# Redesigning a minibinder for a hydrogenase maturation protease

The target is a hydrogenase maturation protease from Actinomycetota.

Target sequence: MTHTNKNDSDNSGYTKTDVKVIGFGNKYKSDDGIGIRIIEELEKLDSFKDIDIIDGGTSGTDLIFLVKDCRKIIIIDAIDAGQNVGDVVNIQISDVEEFIKRDYKSLSLHDLNLADILKLIKALKINADISIIGVKPKKMDFGDRLSPEIEEKIPEIISLVKKETGI

Starting binder sequence: MSEKQIKVLKEIVRDLKRHNRTSKRAFKILEELLEKEKNGENVGVDVFEAWFRVFIAPDEGAVDILESKIEELKKLS

Backbone model:
């Protein structure tokens, strides 16, 4: 009896497909919509057709369940890491304990309680790589449009996501 | 953790299920953390607090109940 599963198709054409992309944010809070906007753009690209692209909304509850099932997760959110407004960052988390102790206080994700999520990841001994790609927002008040400064960074963010997914 | 501490944590789980629409998946995570503690892994109170902040997010009733049970847990430490 031959058994066909999804991984056979993915492995033959799209190796390293254990990568997930999740965007967070609120499209009605101006630049807080960047994570959702990026996943909408990624869903239009044929190169991402075999990558799990997930709308996380404004809740981090799904992250724990997603990281248990993948090798790598890429988080897209509005982020303040001490950079200039509109600057894009790509943060790799390879040592969860060190990140909690040192980097947590210098990093703020608007839609995600990252330090608590990382504590759970460590306690559950989950071995997923984590990338955080984001941009420092200019406006977070009520509004359904990205600031022009943030909108022009969309290609750069997509390029970083391609790099981290191996596409 | 002592048997009394584990009993209080189980009561917290029961109360959360009643007052919150937390999915069964979130409570499976809590059960996993409790099992690790019972098996001697010393998970720690801060991890259980992280679980609460991630999955439960406050509403007024749940916060009041949890604060009283957390205070009881601290007294047993």
């Amino acid at each position: 009896m031959t058994h066909t599963n999804k991984n056979d198709s993915d492995n033959s054409g799209y190796t390293k497909t254990d990568v997930k992309v999740i965007g967070f944010g609120n499209k009605y809070k101006s630049d807080d919509g960047i994570g959702i906007r990026i996943i909408e753009e990624l869903e239009k690209l044929d190169s991402f057709k075999d990558i799990d692209i997930i709308d996380g909304g404004t809740s981090g509850t799904d992250l724990i369940f997603l990281v248990k099932d993948c090798r790598k997760i890429i988080i897209i959110d509005a982020i303040d890491a001490g950079q200039n407004v509109g600057d894009v960052v790509n943060i790799q988390i390879s040592d969860v304990e060190e990140f909690i102790k040192r980097d947590y206080k210098s990093l703020s994700l608007h839609d995600l309680n990252l330090a608590d999520i990382l504590k759970l990841i460590k306690a559950l001994k989950i071995n997923a790589d984590i990338s955080i790609i984001g941009v420092k927002p200019k406006k977070m008040d009520f509004g359904d449009r990205l600031s022009p400064e943030i909108e022009e960074k969309i290609p750069e963010i997509i390029s970083l996501v391609k790099k981290e997914t191996g596409i | 953790m002592s048997e009394k501490q584990i009993k209080v944590l189980k009561e917290i789980v029961r109360d959360l299920k009643r007052h919150n629409r937390t999915s069964k998946r979130a409570f499976k995570i809590l059960e996993e953390l409790l099992e690790k503690e019972k098996n001697g892994e010393n998970v720690g109170v801060d991890v259980f607090e992280a679980w609460f902040r991630v999955f439960i997010a406050p509403d007024e009733g749940a916060v009041d109940i949890l604060e009283s049970k957390i205070e009881e847990l601290k007294k047993l430490s």

All structures and outcomes here come from computation, not from experiment.

1. The starting design, our first baseline, receives Arg25Tyr and Ala50His. Arg25, in binder helix 1, rests on target Phe65, while Ala50, in helix 2, lies against target Asp116 and Lys119. The candidate is expected to be a weaker binder. It cannot be placed reliably on the target, so no contacts explain the result, though either ring might crowd the interface.

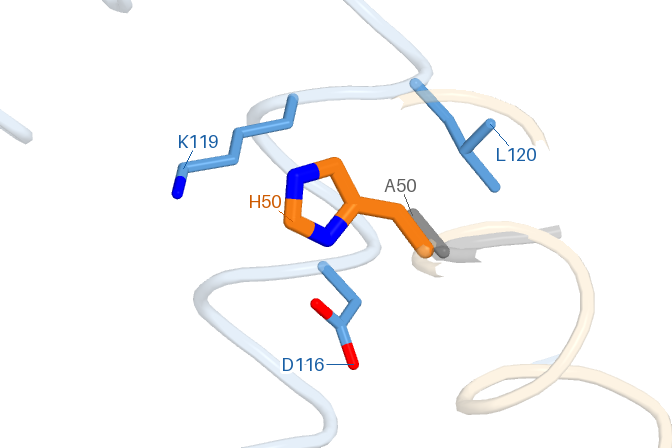
Ala50His beside target Asp116, Lys119 and Leu120, with the old side chain gray, the new one orange and target residues blue. Each close-up shows one of several predicted models, with close polar atoms joined by dashes; the description keeps to bonds found in a majority of the models.

2. Arg25Phe and Ala50Phe replace the same residues, which meet target Phe65 and the Asp116/Lys119 pair, respectively. Predicted affinity is lower. The binding mode is again uncertain; a site suited to alanine's methyl group may lack room for a phenyl ring.

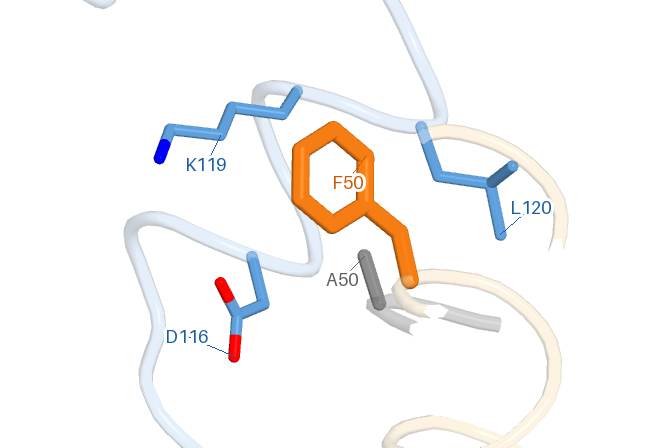
Ala50Phe with target Asp116, Lys119 and Leu120.

3. Ala50Lys comes with Val54Leu. Ala50 touches target Asp116 and Lys119, and Val54, one turn along, touches target Asp116, Ile117 and Leu120. The calculation strongly disfavors the pair. No dependable complex emerges, perhaps because two larger side chains hold helix 2 away from the surface.

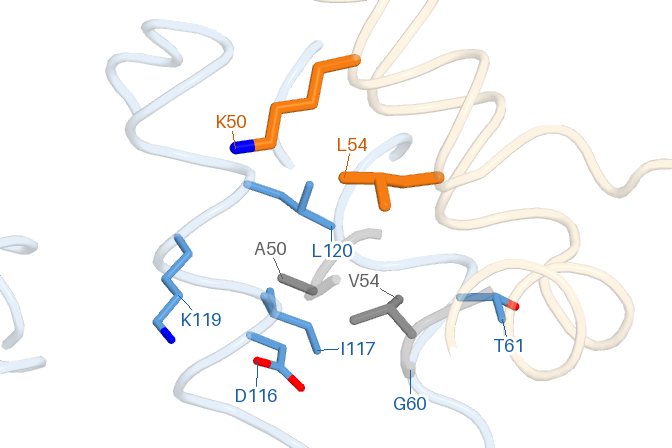
Val54Leu and Ala50Lys, overlaid on the earlier pose, with target Asp116, Ile117, Lys119 and Leu120.

4. Arg53Tyr and Phe55His alter helix 2, where Arg53 forms a salt bridge with target Asp116, close to Lys119, and Phe55 contacts target Thr61, Ile64 and Phe65. The predicted effect is negative. The new contacts are unresolved, but giving up both a charge pair and a hydrophobic ring is a plausible cost.

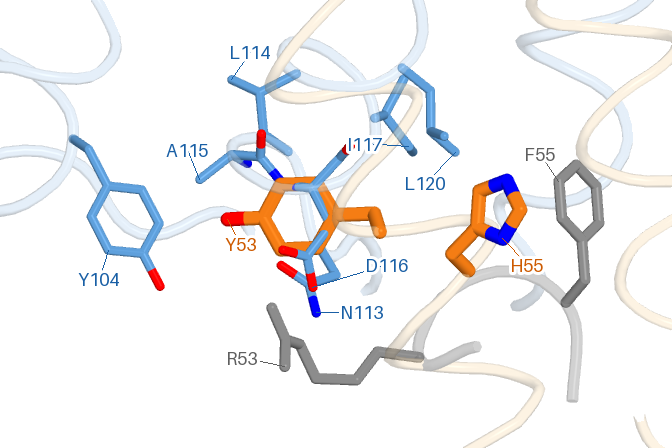
Arg53Tyr and Phe55His, overlaid on the earlier pose, with target Asn113, Asp116, Ile117 and Leu120.

5. Ile65Ser and Lys69Arg change two helix 2 residues that have no lasting contact with the target. Predicted affinity is higher, and both changes enter the baseline. Ser65 grazes target Asn26 and Thr58, and Arg69 lies against target Tyr28. Binder Arg18, Arg21 and Ser68 gain contacts with target Gly56, Asp62 and Phe142, respectively, while binder Val54 leaves Asp116. The small serine may let the helix settle closer, and arginine's flat guanidinium group suits an aromatic ring.

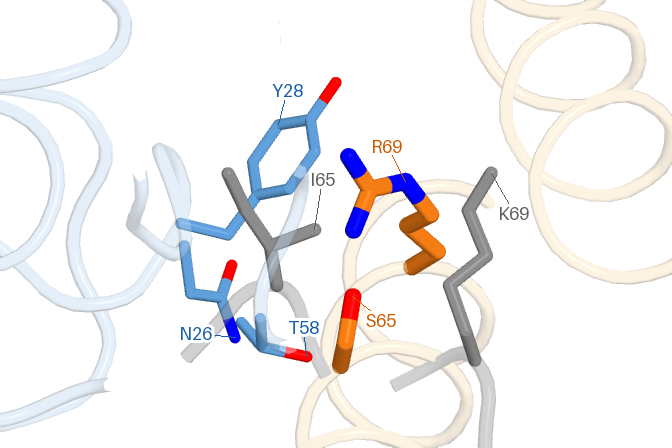
Ile65Ser and Lys69Arg with target Asn26, Tyr28 and Thr58, the old binder overlaid on the new pose.

6. Arg18Tyr accompanies Arg69Glu. Arg18, in helix 1, hydrogen-bonds to the target's Asp55 backbone, touches Gly56 and pairs with Asp62; binder Arg69 meets target Tyr28. This candidate is disfavored by the calculation. Tyr18 bonds to the backbone of target Asp62 and Glu69 still reaches Tyr28, but binder Ser68 loses target Phe142. Removing a positive charge beside two aspartates probably contributes.

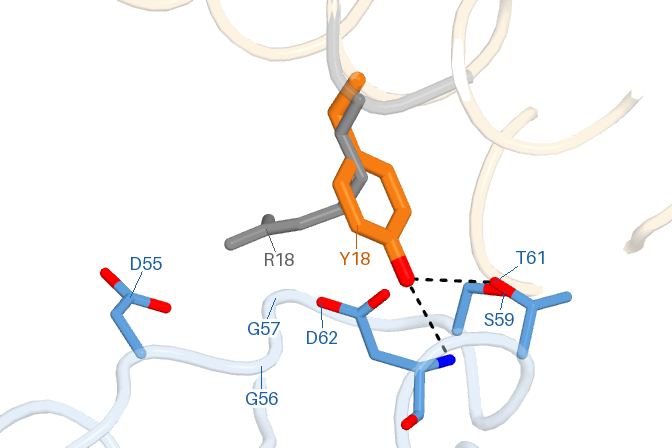
Arg18Tyr with target Asp55, Gly56 and Asp62.

7. Arg25Asn and Glu71Lys replace residues lying on target Phe65 and Phe142, respectively. The candidate is expected to be a stronger binder and becomes the baseline. Both new residues keep those partners, and binder Glu11 and Ile29 gain contacts with target Tyr28 and Ile64. The shorter asparagine may help helix 1 fit, although the charge reversal in helix 2 could matter as much.

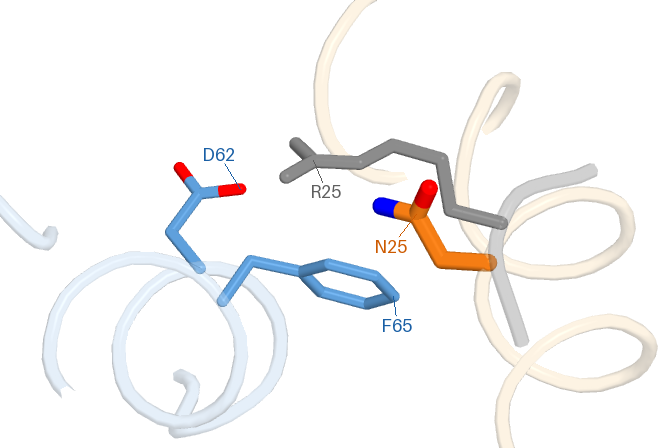
Arg25Asn with target Asp62 and Phe65.

8. Lys36Gln is paired with Arg69Met. Lys36, in helix 1, touches target Ala123 and Leu124, and Arg69 touches target Tyr28. Predicted affinity falls. Gln36 hydrogen-bonds to the target's Ala123 backbone and Met69 stays on Tyr28, but binder Gly61 loses a backbone hydrogen bond to target Thr58, and binder Ser68 parts from Phe142. These distant losses may outweigh the local gain.

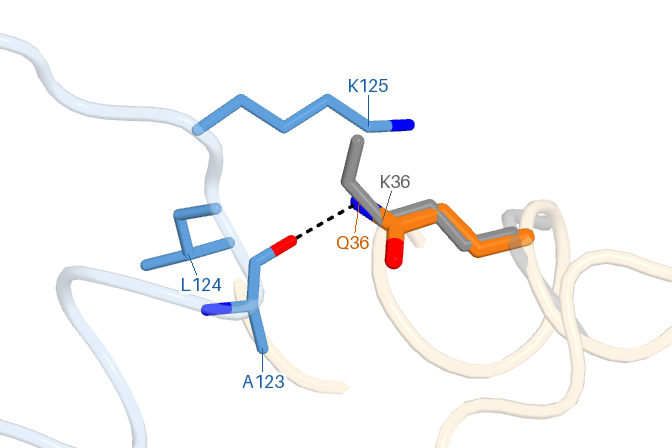
Lys36Gln with target Ala123, Leu124 and Lys125, the old binder overlaid on the new pose.

9. Arg18Val and Arg69Pro replace the arginine at target Asp55, Gly56 and Asp62 and the one at target Tyr28. The predicted effect is strongly negative, with no trustworthy bound arrangement. Valine cannot form a salt bridge, and proline, lacking a backbone amide hydrogen, probably distorts helix 2.

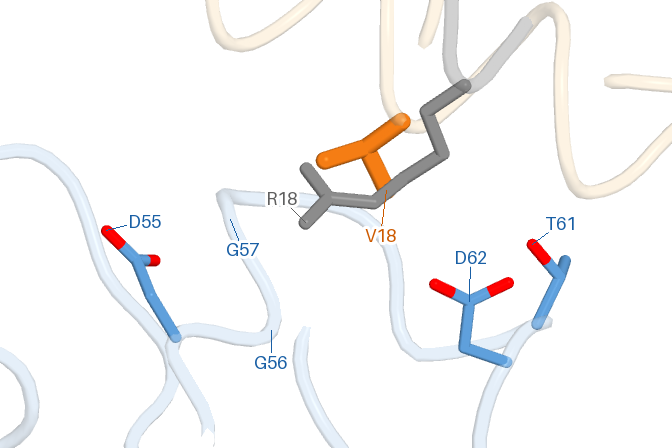
Arg18Val with target Asp55, Gly56 and Asp62.

10. Ala26Ser, in helix 1, and Pro58Asp, in helix 2, alter positions without a consistent target partner. Predicted affinity is much higher, and both changes are kept. Ser26 only brushes target Thr61, whereas Asp58 sits against target Ser59 and hydrogen-bonds to the Gly60 and Thr61 backbone and the Thr61 side chain. Binder Thr22 gains a hydrogen bond to target Ser59, and binder Arg18 moves its salt bridge from Asp62 to Asp55. Asp58 probably caps the target helix beginning here, whose exposed amide groups suit a carboxylate, though neither change is tested alone.

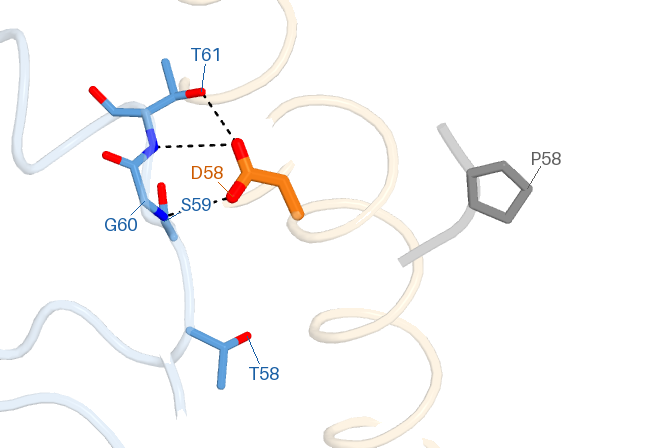
Pro58Asp with target Ser59, Gly60 and Thr61, the old binder overlaid on the new pose.

11. Thr22His and Asn25Phe both fall in helix 1. Thr22 hydrogen-bonds to target Ser59 and Asp62 and touches Thr61, while Asn25 meets target Phe65. A weaker binder is expected. His22 keeps both hydrogen-bond partners and Phe25 reaches target Phe65, but binder Lys28 and Ile29 lose that ring. The added bulk seems to displace its neighbors.

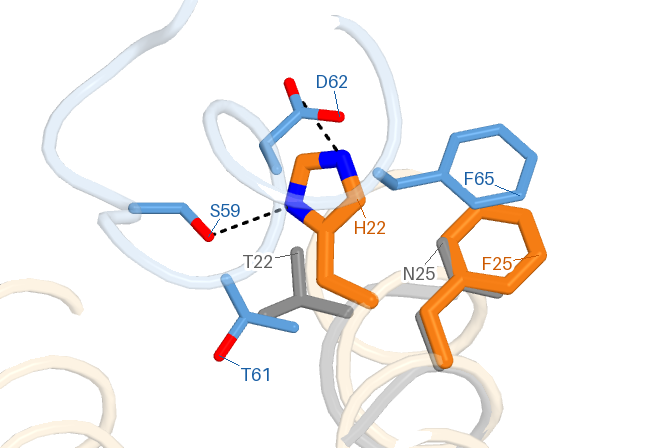
Thr22His and Asn25Phe with target Ser59, Thr61, Asp62 and Phe65.

12. Thr22Val replaces the hydrogen-bond partner of target Ser59 and Asp62, and Phe52Ile changes a helix 2 residue with no regular target contact. Predicted affinity is about the same, so the baseline stands. Val22 fits against target Ser59 and Thr61 without the hydrogen bonds, and Ile52 remains unengaged. Since valine resembles threonine in shape, size may matter more than polarity at position 22.

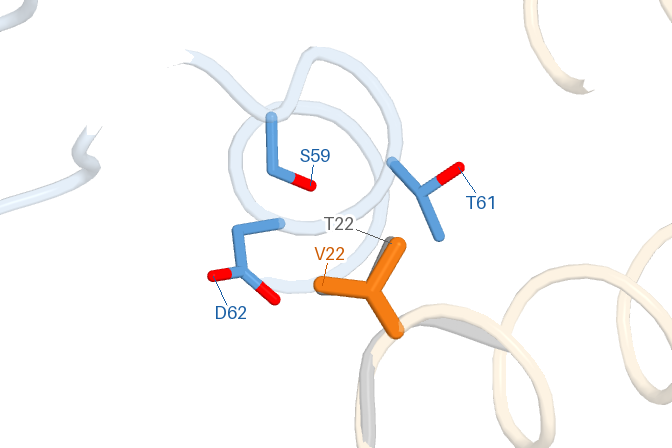
Thr22Val with target Ser59, Thr61 and Asp62.

13. Arg21His changes a helix 1 residue salt-bridged to target Asp62, and Ser65Ile restores the original residue where serine skims target Asn26. The calculation strongly disfavors this candidate. Its placement is too uncertain to interpret, but mostly neutral histidine is a poor partner for a carboxylate, and isoleucine may obstruct a close approach.

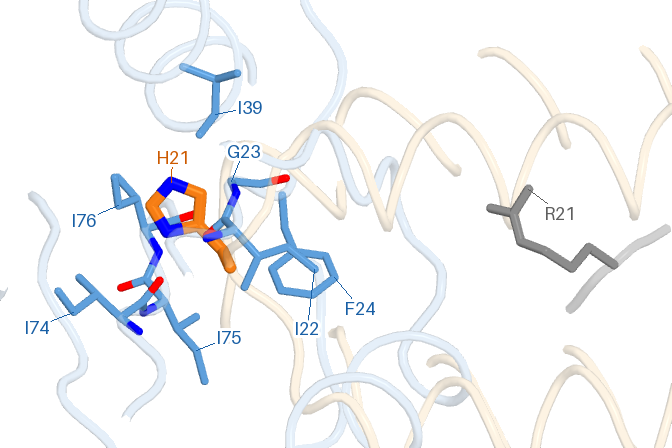
Arg21His, overlaid on the earlier pose, with target Ile22, Gly23, Phe24 and Ile39.

14. Ala50Arg comes with Lys71Ala. Ala50 nestles against target Asp116, Lys119 and Leu120, and Lys71 lies on target Phe142. Predicted affinity is much lower. Arg50 gains a salt bridge to target Asp116, but loses Leu120 and approaches the positive Lys119. Ala71 still touches target Phe142, with less surface to offer. Repulsion and poorer packing may outweigh the new bridge.

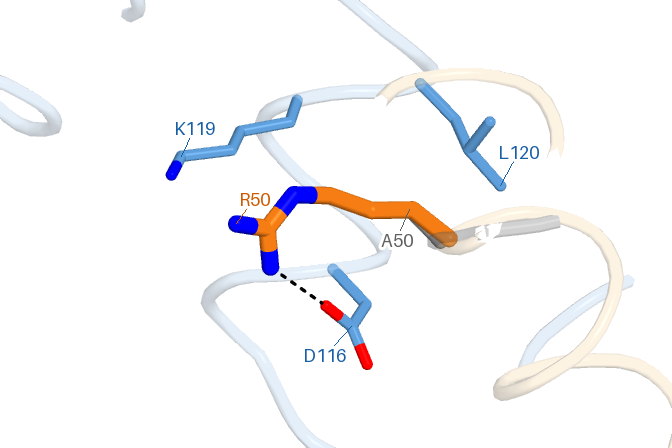
Ala50Arg with target Asp116, Lys119 and Leu120.

15. Arg18Tyr is now combined with Glu72Trp. Arg18 engages target Asp55 and Gly56, while Glu72, in helix 2, touches target Tyr28 and Phe142 near the like-charged Asp144. The candidate is expected to be a far weaker binder. Trp72 contacts all three of those neighbors, but Tyr18 hardly reaches target Asp55 or Asp62. Binder Glu11 loses target Tyr28, and binder Lys75 loses target Asp144. The broken salt bridges at positions 18 and 75 are a likely cause.

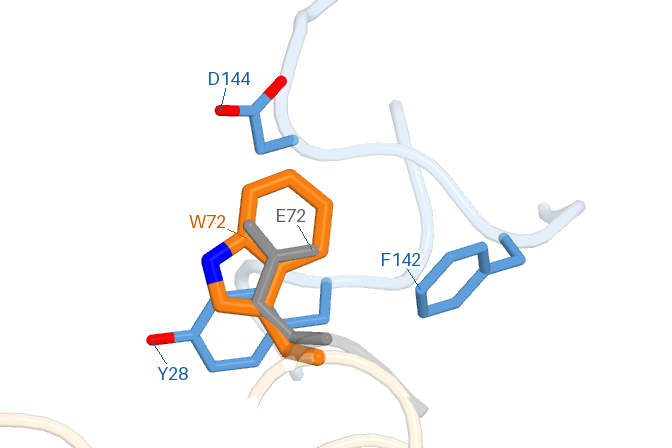
Glu72Trp with target Tyr28, Phe142 and Asp144.

16. Ala50Asp changes the residue facing target Asp116, Lys119 and Leu120, and Lys75Leu changes the helix 2 partner of target Asp144. The predicted effect is negative. Asp50 keeps target Lys119 and Leu120 but puts its charge near Asp116, while Leu75 trades the salt bridge for contact with target Phe142. Both sites plausibly pay an electrostatic price.

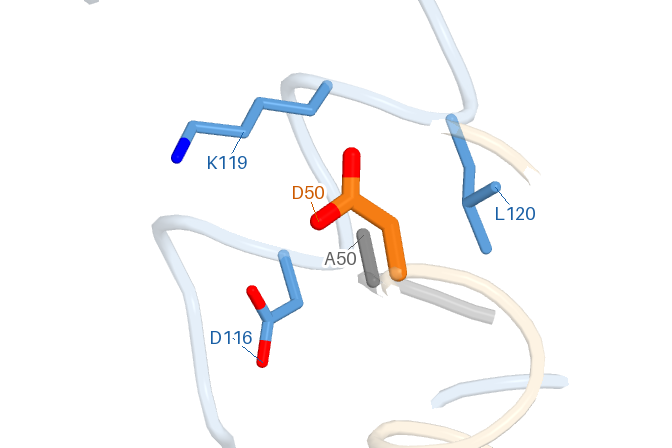
Ala50Asp with target Asp116, Lys119 and Leu120.

17. Asn25Lys and Arg69Lys replace the residues on target Phe65 and Tyr28. Predicted affinity drops sharply. Both lysines retain those partners, but binder Thr22 shifts its hydrogen bond from target Ser59 to Thr61, and binder Arg18 swings from target Asp55 to Asp62. These rearrangements do not readily explain so large an effect.

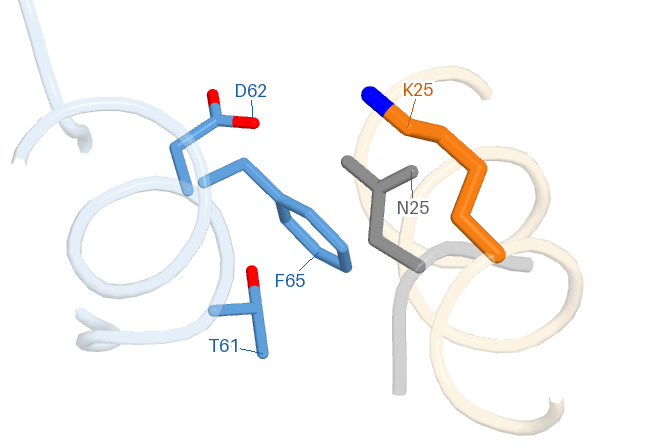
Asn25Lys with target Thr61, Asp62 and Phe65.

The best design overall is candidate 10, which carries Arg25Asn, Ala26Ser, Pro58Asp, Ile65Ser, Lys69Arg and Glu71Lys. Its interface is modelled with confidence, and its predicted affinity is much higher than that of the starting design.

Final binder sequence: MSEKQIKVLKEIVRDLKRHNRTSKNSFKILEELLEKEKNGENVGVDVFEAWFRVFIADDEGAVDSLESRIKELKKLS

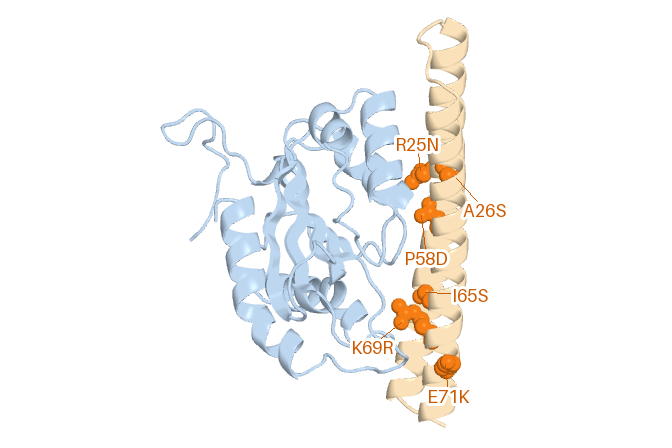
The final complex, with the target pale blue, the binder pale orange and the changed side chains as orange spheres.

Around the target's Asp55 to Asp62 stretch, the predictions favor a binder with arginines at 18 and 21 for the acidic groups, aspartate at 58 for the exposed backbone, and compact threonine or valine at 22. Beside the target's aromatic rings, they favor Asn25 at Phe65, Arg69 at Tyr28 and Lys71 at Phe142, along with a small binder Ser65 and a salt bridge from Lys75 to target Asp144. Binder Ile29, Leu33, Val47, Ala50 and Val54 cover the hydrophobic surface formed by target Ile64, Phe65, Leu120, Ala123 and Leu124, flanked by salt bridges from binder Glu32 and Arg53 to target Lys68 and Asp116.

The predictions disfavor candidates with bulky or charged residues at 50, long or aromatic ones at 25, or replacements for the arginines at 18, 21, 53 and 69. Because the changes all come in pairs, each preference is an inference, best supported where several different candidates agree.